Side-chain swaps in a minibinder against transcription elongation factor GreAB

The target is transcription elongation factor GreAB from Bacteroidota.

Target sequence: MKPVISNSDYTTLKSLIVNCPQHLKTKEIGQLMDELNKAEVVTDKKLGNDVIKINSLFEAEDMSSKKKWKLMLTLPGEANLKEQKISVFSPLGVALIGFKKGMTIQWALPGGMKKIRIVDVVNE

Starting binder sequence: NNEGSYDIMSAVKFHELQTELRLILPRIKSEREKRRIIEAVGRYAREKLGIPEKEVRAMKEYFRQQ

Backbone model:
Amino acid sequence: MKPVISNSDYTTLKSLIVNCPQHLKTKEIGQLMDELNKAEVVTDKKLGNDVIKINSLFEAEDMSSKKKWKLMLTLPGEANLKEQKISVFSPLGVALIGFKKGMTIQWALPGGMKKIRIVDVVNE
Amino acid sequence: NNEGSYDIMSAVKFHELQTELRLILPRIKSEREKRRIIEAVGRYAREKLGIPEKEVRAMKEYFRQQ
Repeated sequence: MKPVISNSDYTTLKSLIVNCPQHLKTKEIGQLMDELNKAEVVTDKKLGNDVIKINSLFEAEDMSSKKKWKLMLTLPGEANLKEQKISVFSPLGVALIGFKKGMTIQWALPGGMKKIRIVDVVNE
Repeated sequence: NNEGSYDIMSAVKFHELQTELRLILPRIKSEREKRRIIEAVGRYAREKLGIPEKEVRAMKEYFRQQ
């Protein structure tokens, strides 16, 4: 399954990764680069309104516990968990960017695979 | 096994704690104080976030080498 990423998000994310100092590059940043390399890149107009992108508000569900969260995907400097804002460089941000409402994404954790359903996406 | 589960938001919180450690530890001169902070974060991650012991050990090892 490959993500669908807008031209503007693709350019922004590549720039952020390239400009990240080597000692600050995490495995999540490496995973994001891998996702970007296999992504389908579309124009901003062609990106569906139901696709998670930078600044999307979305609702995610842990399929095993059925717990749900409303979160905003943000740039790294804007992350704030008390405001439900997660970084695009976070493990969850990397897993979900470019995927759309109704998809279930598997996320590898040390205790096993987690399945995360994208319940809703709101783009302005 | 809810108490031993590695839930999604716990993983996000653990990531944010590690991000904070990357920012603050280089500013701390005392190696003893660095170790105390790393251990305290490790305890919090294990006890309050339910992060598996193996992941907590990996985090501590990473930061001890920084």

All structures and binding effects here are computed estimates that only experiments could confirm.

1. Q: With the starting binder as the template, what follows from swapping tyrosine 6 to valine, histidine 15 to glutamine and proline 52 to methionine? A: The variant is predicted to bind worse and is dropped. In the template, loop residue Tyr6 rests on target Leu109 and Pro110, His15 in the first helix meets target Glu28, Ser90 and Pro91, and Pro52 has no lasting contact. The variant cannot be placed reliably, so blaming the loss of the two aromatic rings is only an inference.

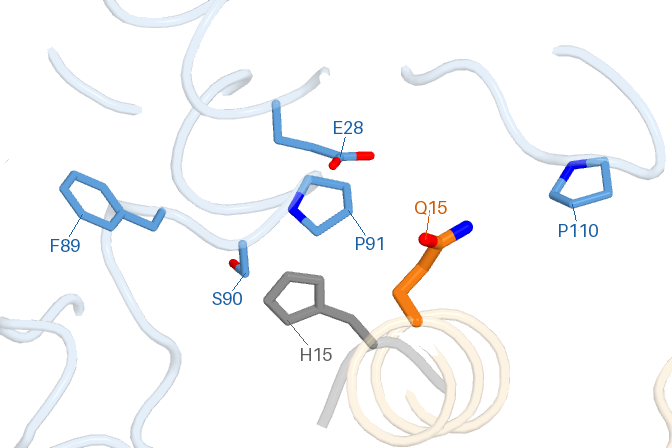
Binder histidine 15 to glutamine near target Glu28, Ser90 and Pro91, with the old side chain gray, the new one orange and target residues blue. Throughout, dashed lines are the polar contacts of just the one model drawn; the text counts only contacts that most of the models share.

2. Q: What about tyrosine 6 to aspartate with methionine 9 to tyrosine? A: The calculation disfavors the pair, and the template stays. Binder Met9 lies against target Trp69 and Leu71, where a rigid ring may fit poorly, while aspartate would bring a charge toward the target's nonpolar Leu109 and Pro110. No dependable complex emerges to support either idea.

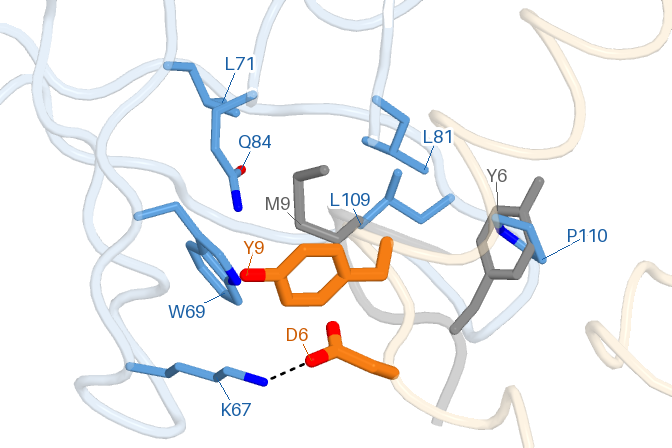
Binder tyrosine 6 to aspartate and methionine 9 to tyrosine, with target Trp69, Leu71, Leu109 and Pro110.

3. Q: How does the binder respond to tyrosine 6 to tryptophan and histidine 15 to tryptophan? A: The swaps are predicted to strengthen binding, and both enter the template. Binder Trp15 keeps histidine's contacts with target Glu28, Ser90 and Pro91, reaches Ser87 and Phe89, and hydrogen-bonds to Glu28. Its broad ring and NH donor seem suited to this partly polar patch. Binder Trp6 retains target Pro110 but loses Leu109, making position 15 the likelier contributor, though neither swap is tested alone.

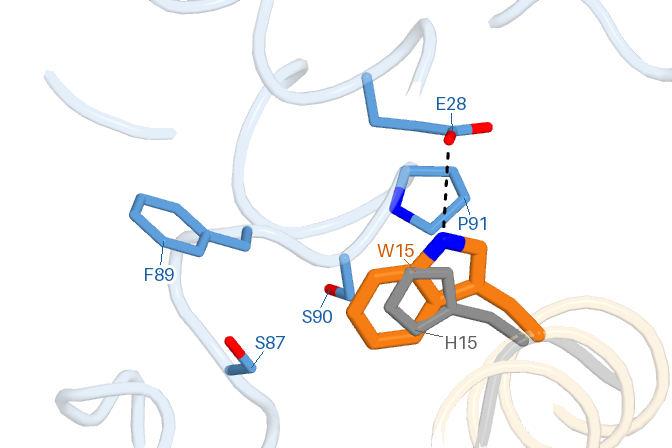
Binder histidine 15 to tryptophan, with target Glu28, Ser87, Phe89, Ser90 and Pro91.

4. Q: What do lysine 13 to arginine and threonine 19 to methionine do in the first helix? A: They are predicted to improve binding and are carried forward. Binder Arg13 leans on target Leu81 as lysine did. Met19 reaches target Leu24 and Thr26, whereas threonine had no steady partner. The longer nonpolar side chain may extend the interface, although arginine could share the credit.

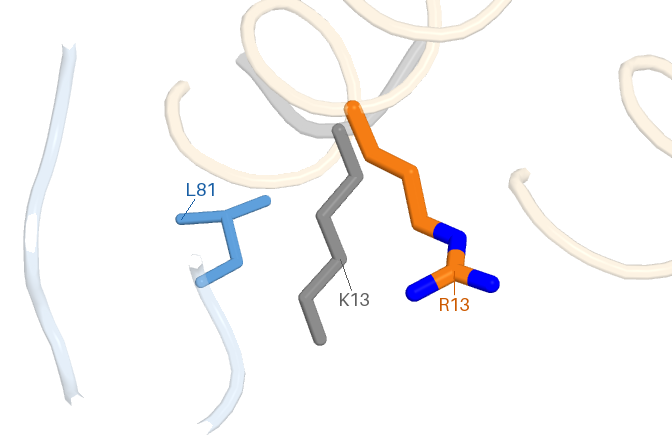
Binder lysine 13 to arginine beside target Leu81.

5. Q: How do valine 12 to alanine and arginine 13 to glutamine fare? A: They are predicted to weaken binding, so neither is kept. Both positions still touch target Leu81, but binder Ala12 lacks valine's contact with target Leu92, and binder Ile8 loses Leu92 too. Binder Trp6 shifts from target Pro110 and Gly111 to Leu109. Removing valine's branches plausibly loosens the hydrophobic packing.

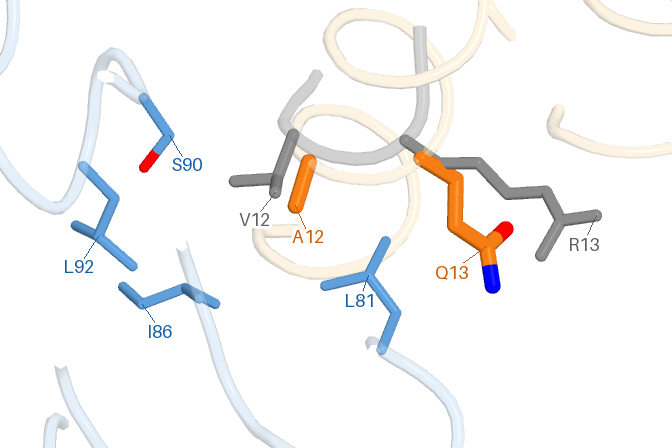
Binder valine 12 to alanine and arginine 13 to glutamine, with target Leu81, Ile86, Ser90 and Leu92.

6. Q: What is the effect of glutamate 16 to lysine plus arginine 22 to glutamine? A: The variant is predicted to bind far worse and is set aside. In the template's first helix, Glu16 touches target Leu81, while Arg22 lies along target Leu24 and Thr26 and hydrogen-bonds to the His23 backbone. Either the charge reversal or the loss of arginine's reach could matter, but the variant's placement is too uncertain to tell.

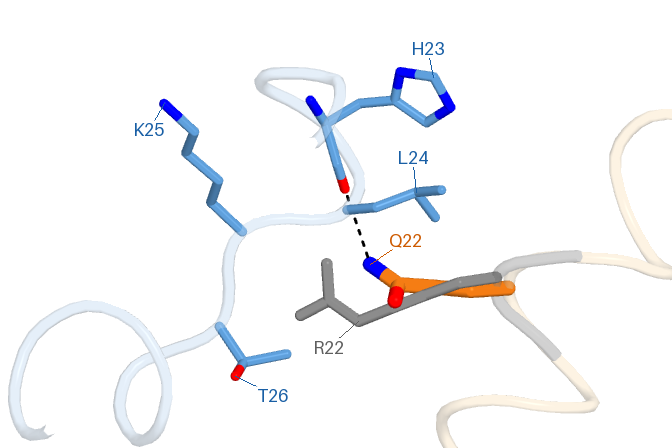
Binder arginine 22 to glutamine, with target His23, Leu24, Lys25 and Thr26.

7. Q: What comes of arginine 13 to methionine and isoleucine 51 to phenylalanine? A: The pair is predicted to stabilize the complex and joins the template. Binder Met13 preserves the contact with target Leu81. In a binder loop, Phe51 settles against target Pro110 and Gly111, where isoleucine made no consistent contact. Binder Trp6 trades target Pro110 for Leu109, Gly112 and Lys114. Proline and glycine offer good surfaces for aromatic rings, so fuller coverage of this target loop may explain the gain.

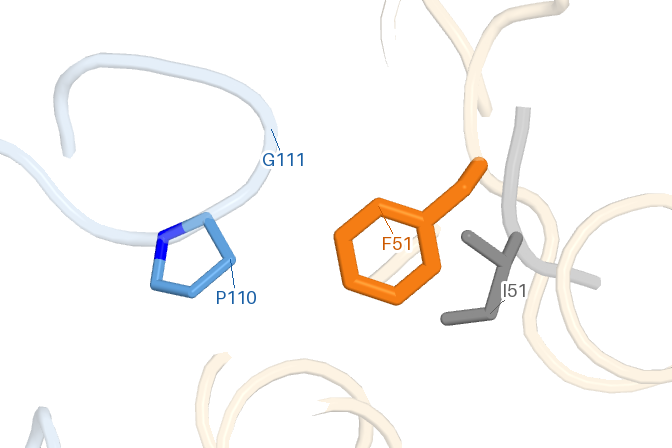
Binder isoleucine 51 to phenylalanine, with target Pro110 and Gly111.

8. Q: How does the calculation treat isoleucine 8 to tyrosine with tryptophan 15 to tyrosine? A: It strongly disfavors them, and the template is unchanged. Binder Ile8, in the first helix, nestles among target Trp69, Leu92, Leu109, Lys114 and Ile116, with a backbone hydrogen bond to target Asp62. Tyrosine may crowd this largely nonpolar site, and at position 15 it may not reproduce tryptophan's bond to target Glu28. There is no trustworthy model of the new contacts.

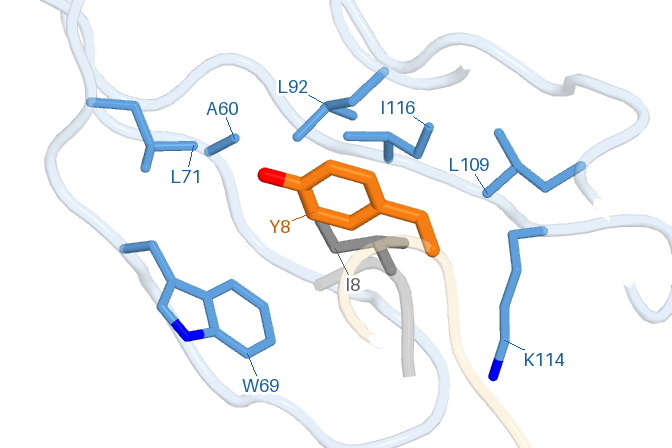
Binder isoleucine 8 to tyrosine, overlaid on the template's pose, with target Trp69, Leu92, Leu109 and Ile116.

9. Q: What happens with tryptophan 6 to tyrosine and tryptophan 15 to phenylalanine? A: The swaps are predicted to impair binding greatly, so both tryptophans stay. Binder Phe15 lacks a ring NH and loses the hydrogen bond to target Glu28, along with the Ser87 contact. Binder Tyr6 keeps the backbone bond to target Lys114 and gains a hydrogen bond to the Gly111 backbone, but stops packing against Leu109, Gly112 and Lys114. Binder Ile8 also loses its bond to target Asp62, and binder Phe51 and Glu55 leave target Gly111. Aromatic character alone appears insufficient.

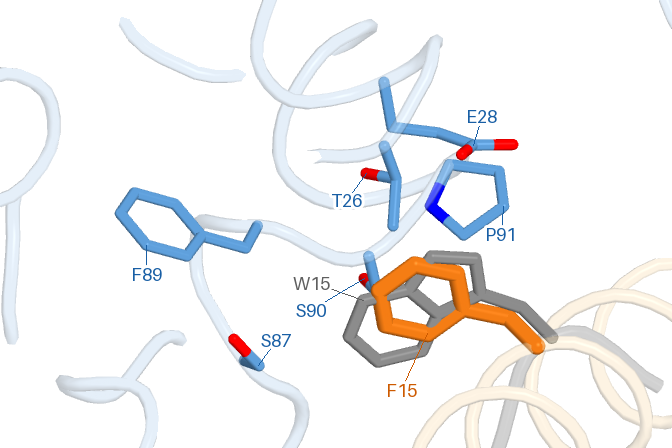
Binder tryptophan 15 to phenylalanine, with target Glu28, Ser87, Phe89 and Pro91.

10. Q: Where do proline 52 to serine and glutamate 55 to aspartate lead? A: Predicted binding is about the same, and the template is retained. Binder loop position 52 has no steady target contact with either residue. In the third helix, the shorter Asp55 only grazes target Gly111, against which glutamate rested, while binder Trp6 picks up target Pro110. These modest changes at the rim seem tolerated.

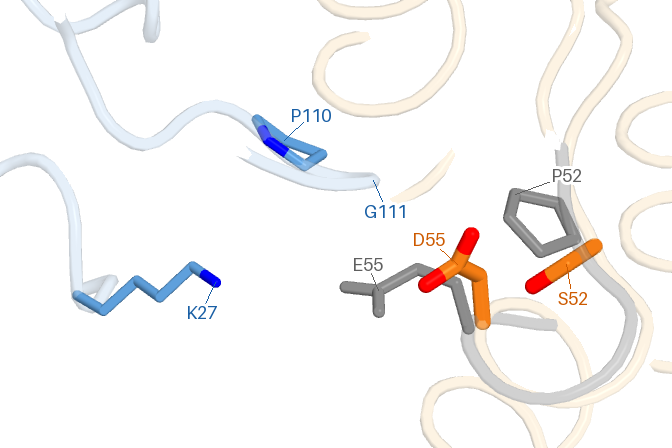
Binder proline 52 to serine and glutamate 55 to aspartate, with target Lys27, Pro110 and Gly111.

11. Q: What results from methionine 9 to valine, leucine 17 to alanine and methionine 19 to isoleucine? A: The variant is predicted to bind better and becomes the template. Binder Val9 keeps target Trp69 but gives up Leu71, and binder Ile19 brushes target Thr26 in place of methionine's contact with Leu24. Position 17 still has no lasting partner. Binder Val12 gains target Ser90, while binder Ala11 loses its packing against target Pro110. These contacts do not readily explain the improvement.

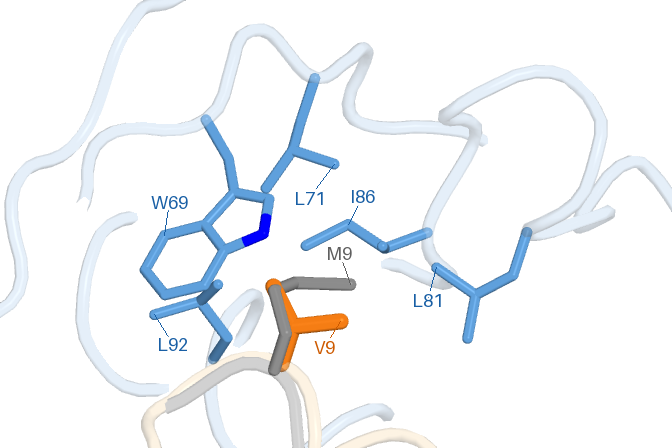
Binder methionine 9 to valine, with target Trp69, Leu71 and Leu92.

12. Q: How do isoleucine 8 to leucine, arginine 22 to phenylalanine and glutamate 55 to alanine affect the complex? A: They are predicted to destabilize it severely and are discarded. No reliable binding arrangement is found. Leucine branches differently from binder Ile8 and may fit less well between target Trp69 and Leu92. Phenylalanine cannot supply arginine's hydrogen bond to target His23, and alanine may fall short of target Gly111. Their effects cannot be separated.

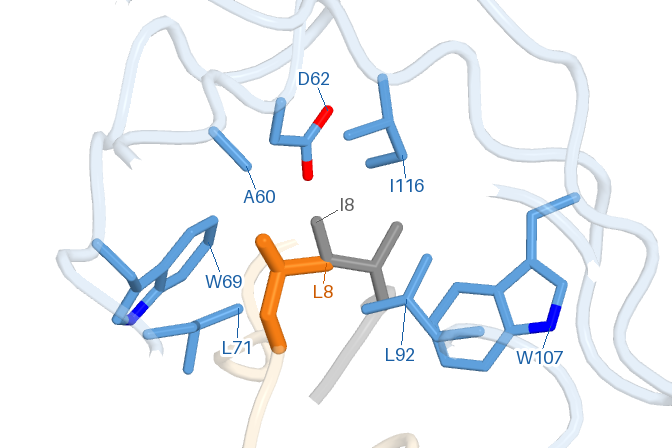
Binder isoleucine 8 to leucine, with target Asp62, Trp69, Leu92 and Ile116.

13. Q: What about isoleucine 8 to glutamine together with glutamate 55 to lysine? A: This variant is predicted to bind much worse, and the template holds. Glutamine would put a polar amide among target Trp69, Leu92 and Ile116, while lysine reverses a charge beside target Gly111. Burying an amide without hydrogen-bond partners is generally costly, but with the variant's position unresolved that remains a conjecture.

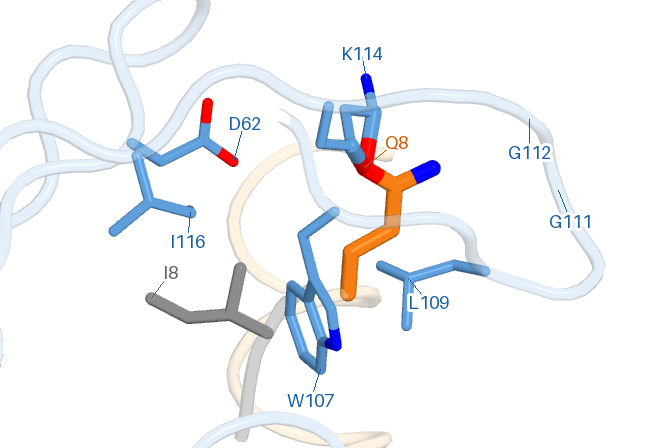
Binder isoleucine 8 to glutamine, with target Asp62, Leu109, Lys114 and Ile116.

14. Q: What follows from alanine 11 to arginine, arginine 22 to tyrosine and glutamate 55 to arginine? A: The set is heavily disfavored by the calculation and is not adopted. Binder Ala11, in the first helix, lightly touches target Pro91, Leu109 and Pro110, a setting that may not suit a long charged residue. The other swaps could disturb contacts with target His23 and Gly111. No convincing complex is available to distinguish these possibilities.

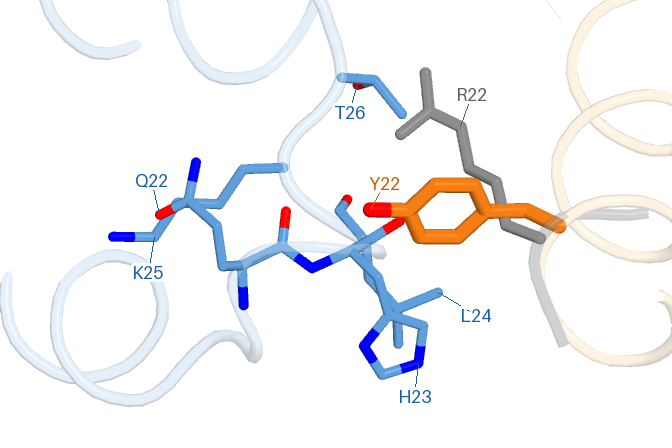
Binder arginine 22 to tyrosine, overlaid on the template's pose, with target His23, Leu24 and Thr26.

15. Q: How does a variant with isoleucine 8 to lysine, valine 12 to phenylalanine and phenylalanine 14 to tyrosine fare? A: The swaps are predicted to weaken binding sharply and are left behind. The bound geometry is uncertain, but lysine would bring charge into the hydrophobic surroundings of binder Ile8, and phenylalanine may overfill valine's space by target Leu81, Ser90 and Leu92. Binder Phe14 only skims target Pro110, making its swap a less obvious suspect.

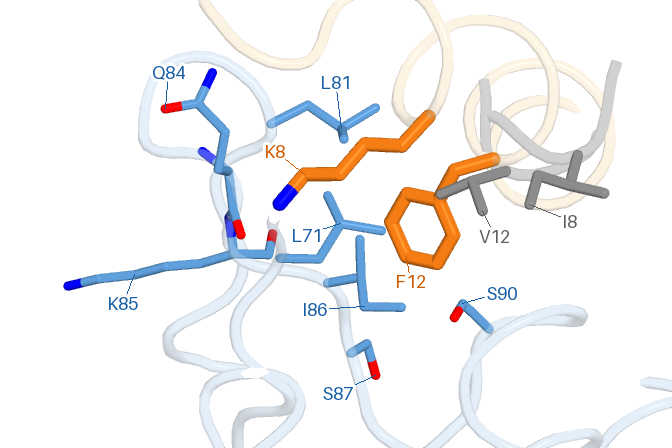
Binder isoleucine 8 to lysine and valine 12 to phenylalanine, overlaid on the template's pose, with target Leu71, Leu81, Ile86 and Ser90.

16. Q: What do alanine 11 to leucine, glutamate 16 to glutamine and glutamate 55 to aspartate do? A: They are predicted to impair binding severely, and none is kept. Asp55 is tolerated in variant 10, which points toward the other swaps. Leucine may crowd the space near target Pro91 and Leu109, and glutamine removes the charge of binder Glu16, beside target Leu81. The new contacts cannot be assigned with confidence.

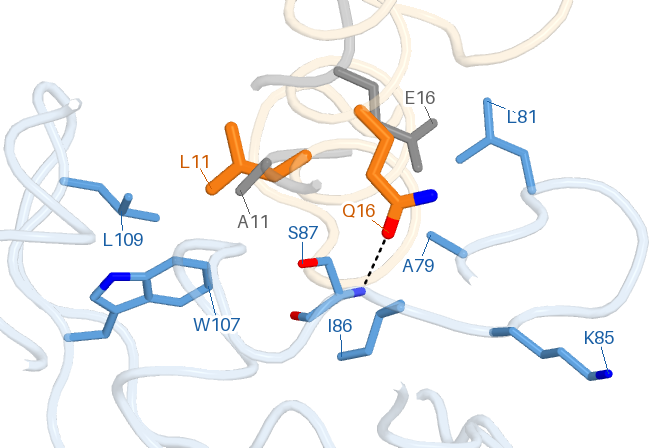
Binder alanine 11 to leucine and glutamate 16 to glutamine, with target Leu81, Lys85, Trp107 and Leu109.

17. Q: What is the effect of leucine 23 to isoleucine and arginine 27 to lysine? A: Computed binding is essentially unchanged, so the template stays. Binder Leu23 rests against target Leu24, which isoleucine touches only faintly, and neither residue at position 27 engages the target steadily. This stretch of the first helix appears to accept conservative swaps.

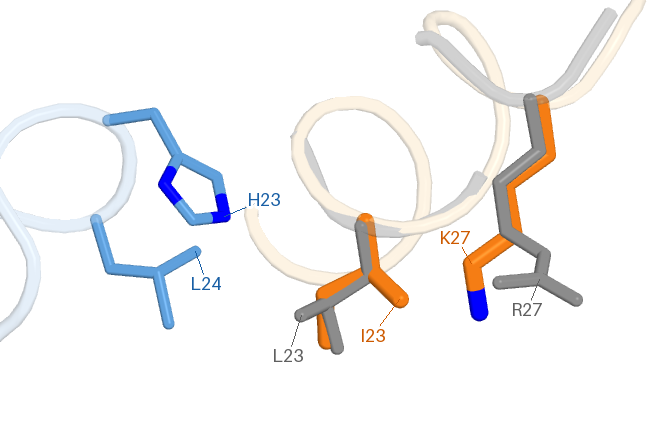
Binder leucine 23 to isoleucine and arginine 27 to lysine, with target His23 and Leu24.

18. Q: What comes of aspartate 7 to asparagine, glutamate 16 to serine and leucine 23 to isoleucine? A: The variant is predicted to bind far worse and is dropped. Binder loop residue Asp7 touches target Trp69 and forms a salt bridge with Lys67, which neutral asparagine cannot preserve. Serine may miss glutamate's contact with target Leu81. Since Ile23 is tolerated in variant 17, losing one or both acids is the likelier cause, though no well-defined complex shows this.

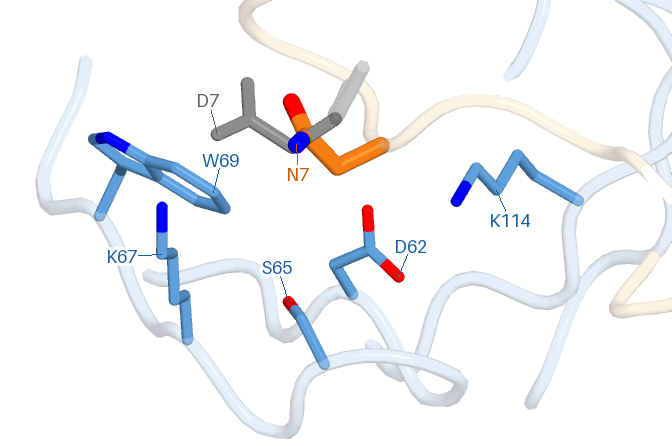
Binder aspartate 7 to asparagine, overlaid on the template's pose, with target Asp62, Lys67 and Trp69.

The best design overall is variant 11, which has a confidently modelled interface and is predicted to bind far better than the start. It carries Trp6, Val9, Met13, Trp15, Ala17, Ile19 and Phe51 in place of the starting residues.

Final binder sequence: NNEGSWDIVSAVMFWEAQIELRLILPRIKSEREKRRIIEAVGRYAREKLGFPEKEVRAMKEYFRQQ

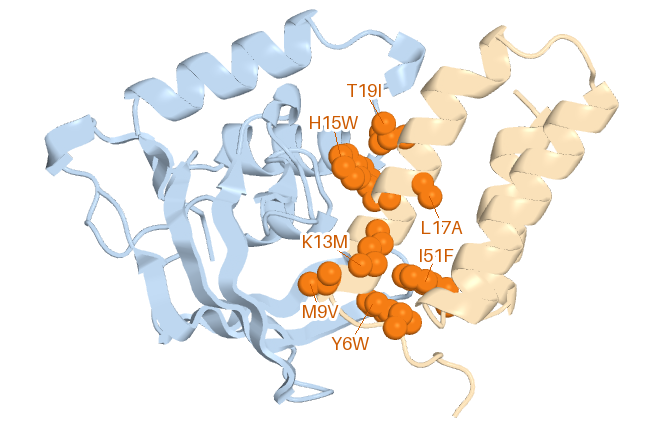
The whole final complex, with the target pale blue, the binder pale orange and side chains that differ from the start as orange spheres.

Against this target, the predictions favor a helix with compact hydrophobic residues flanked by large aromatics, although each position's role is inferred from combined swaps. Binder Ile8 fills the site around target Trp69, Leu92 and Ile116, and binder Val12 spans target Leu81 and Leu92. Binder Trp15 covers target Glu28, Ser87 and Phe89 through Pro91. Its packing is more consistent than its hydrogen bond, which is absent from the final model. Binder Trp6 and Phe51 cover the target loop around Pro110 and Gly111.

Around this core, the predictions favor keeping binder Asp7 for target Lys67, binder Arg22 for the target's His23 backbone, and binder Glu16, whose contact with target Leu81 does not explain a need for charge. Binder positions 9, 13 and 19 allow some variety. The changes to avoid are those recurring or prominent in disfavored variants: smaller side chains at 6 and 15, replacement of Ile8, added bulk at 11, shrinking or enlarging Val12, and loss of the charged residues at 7, 16 and 22.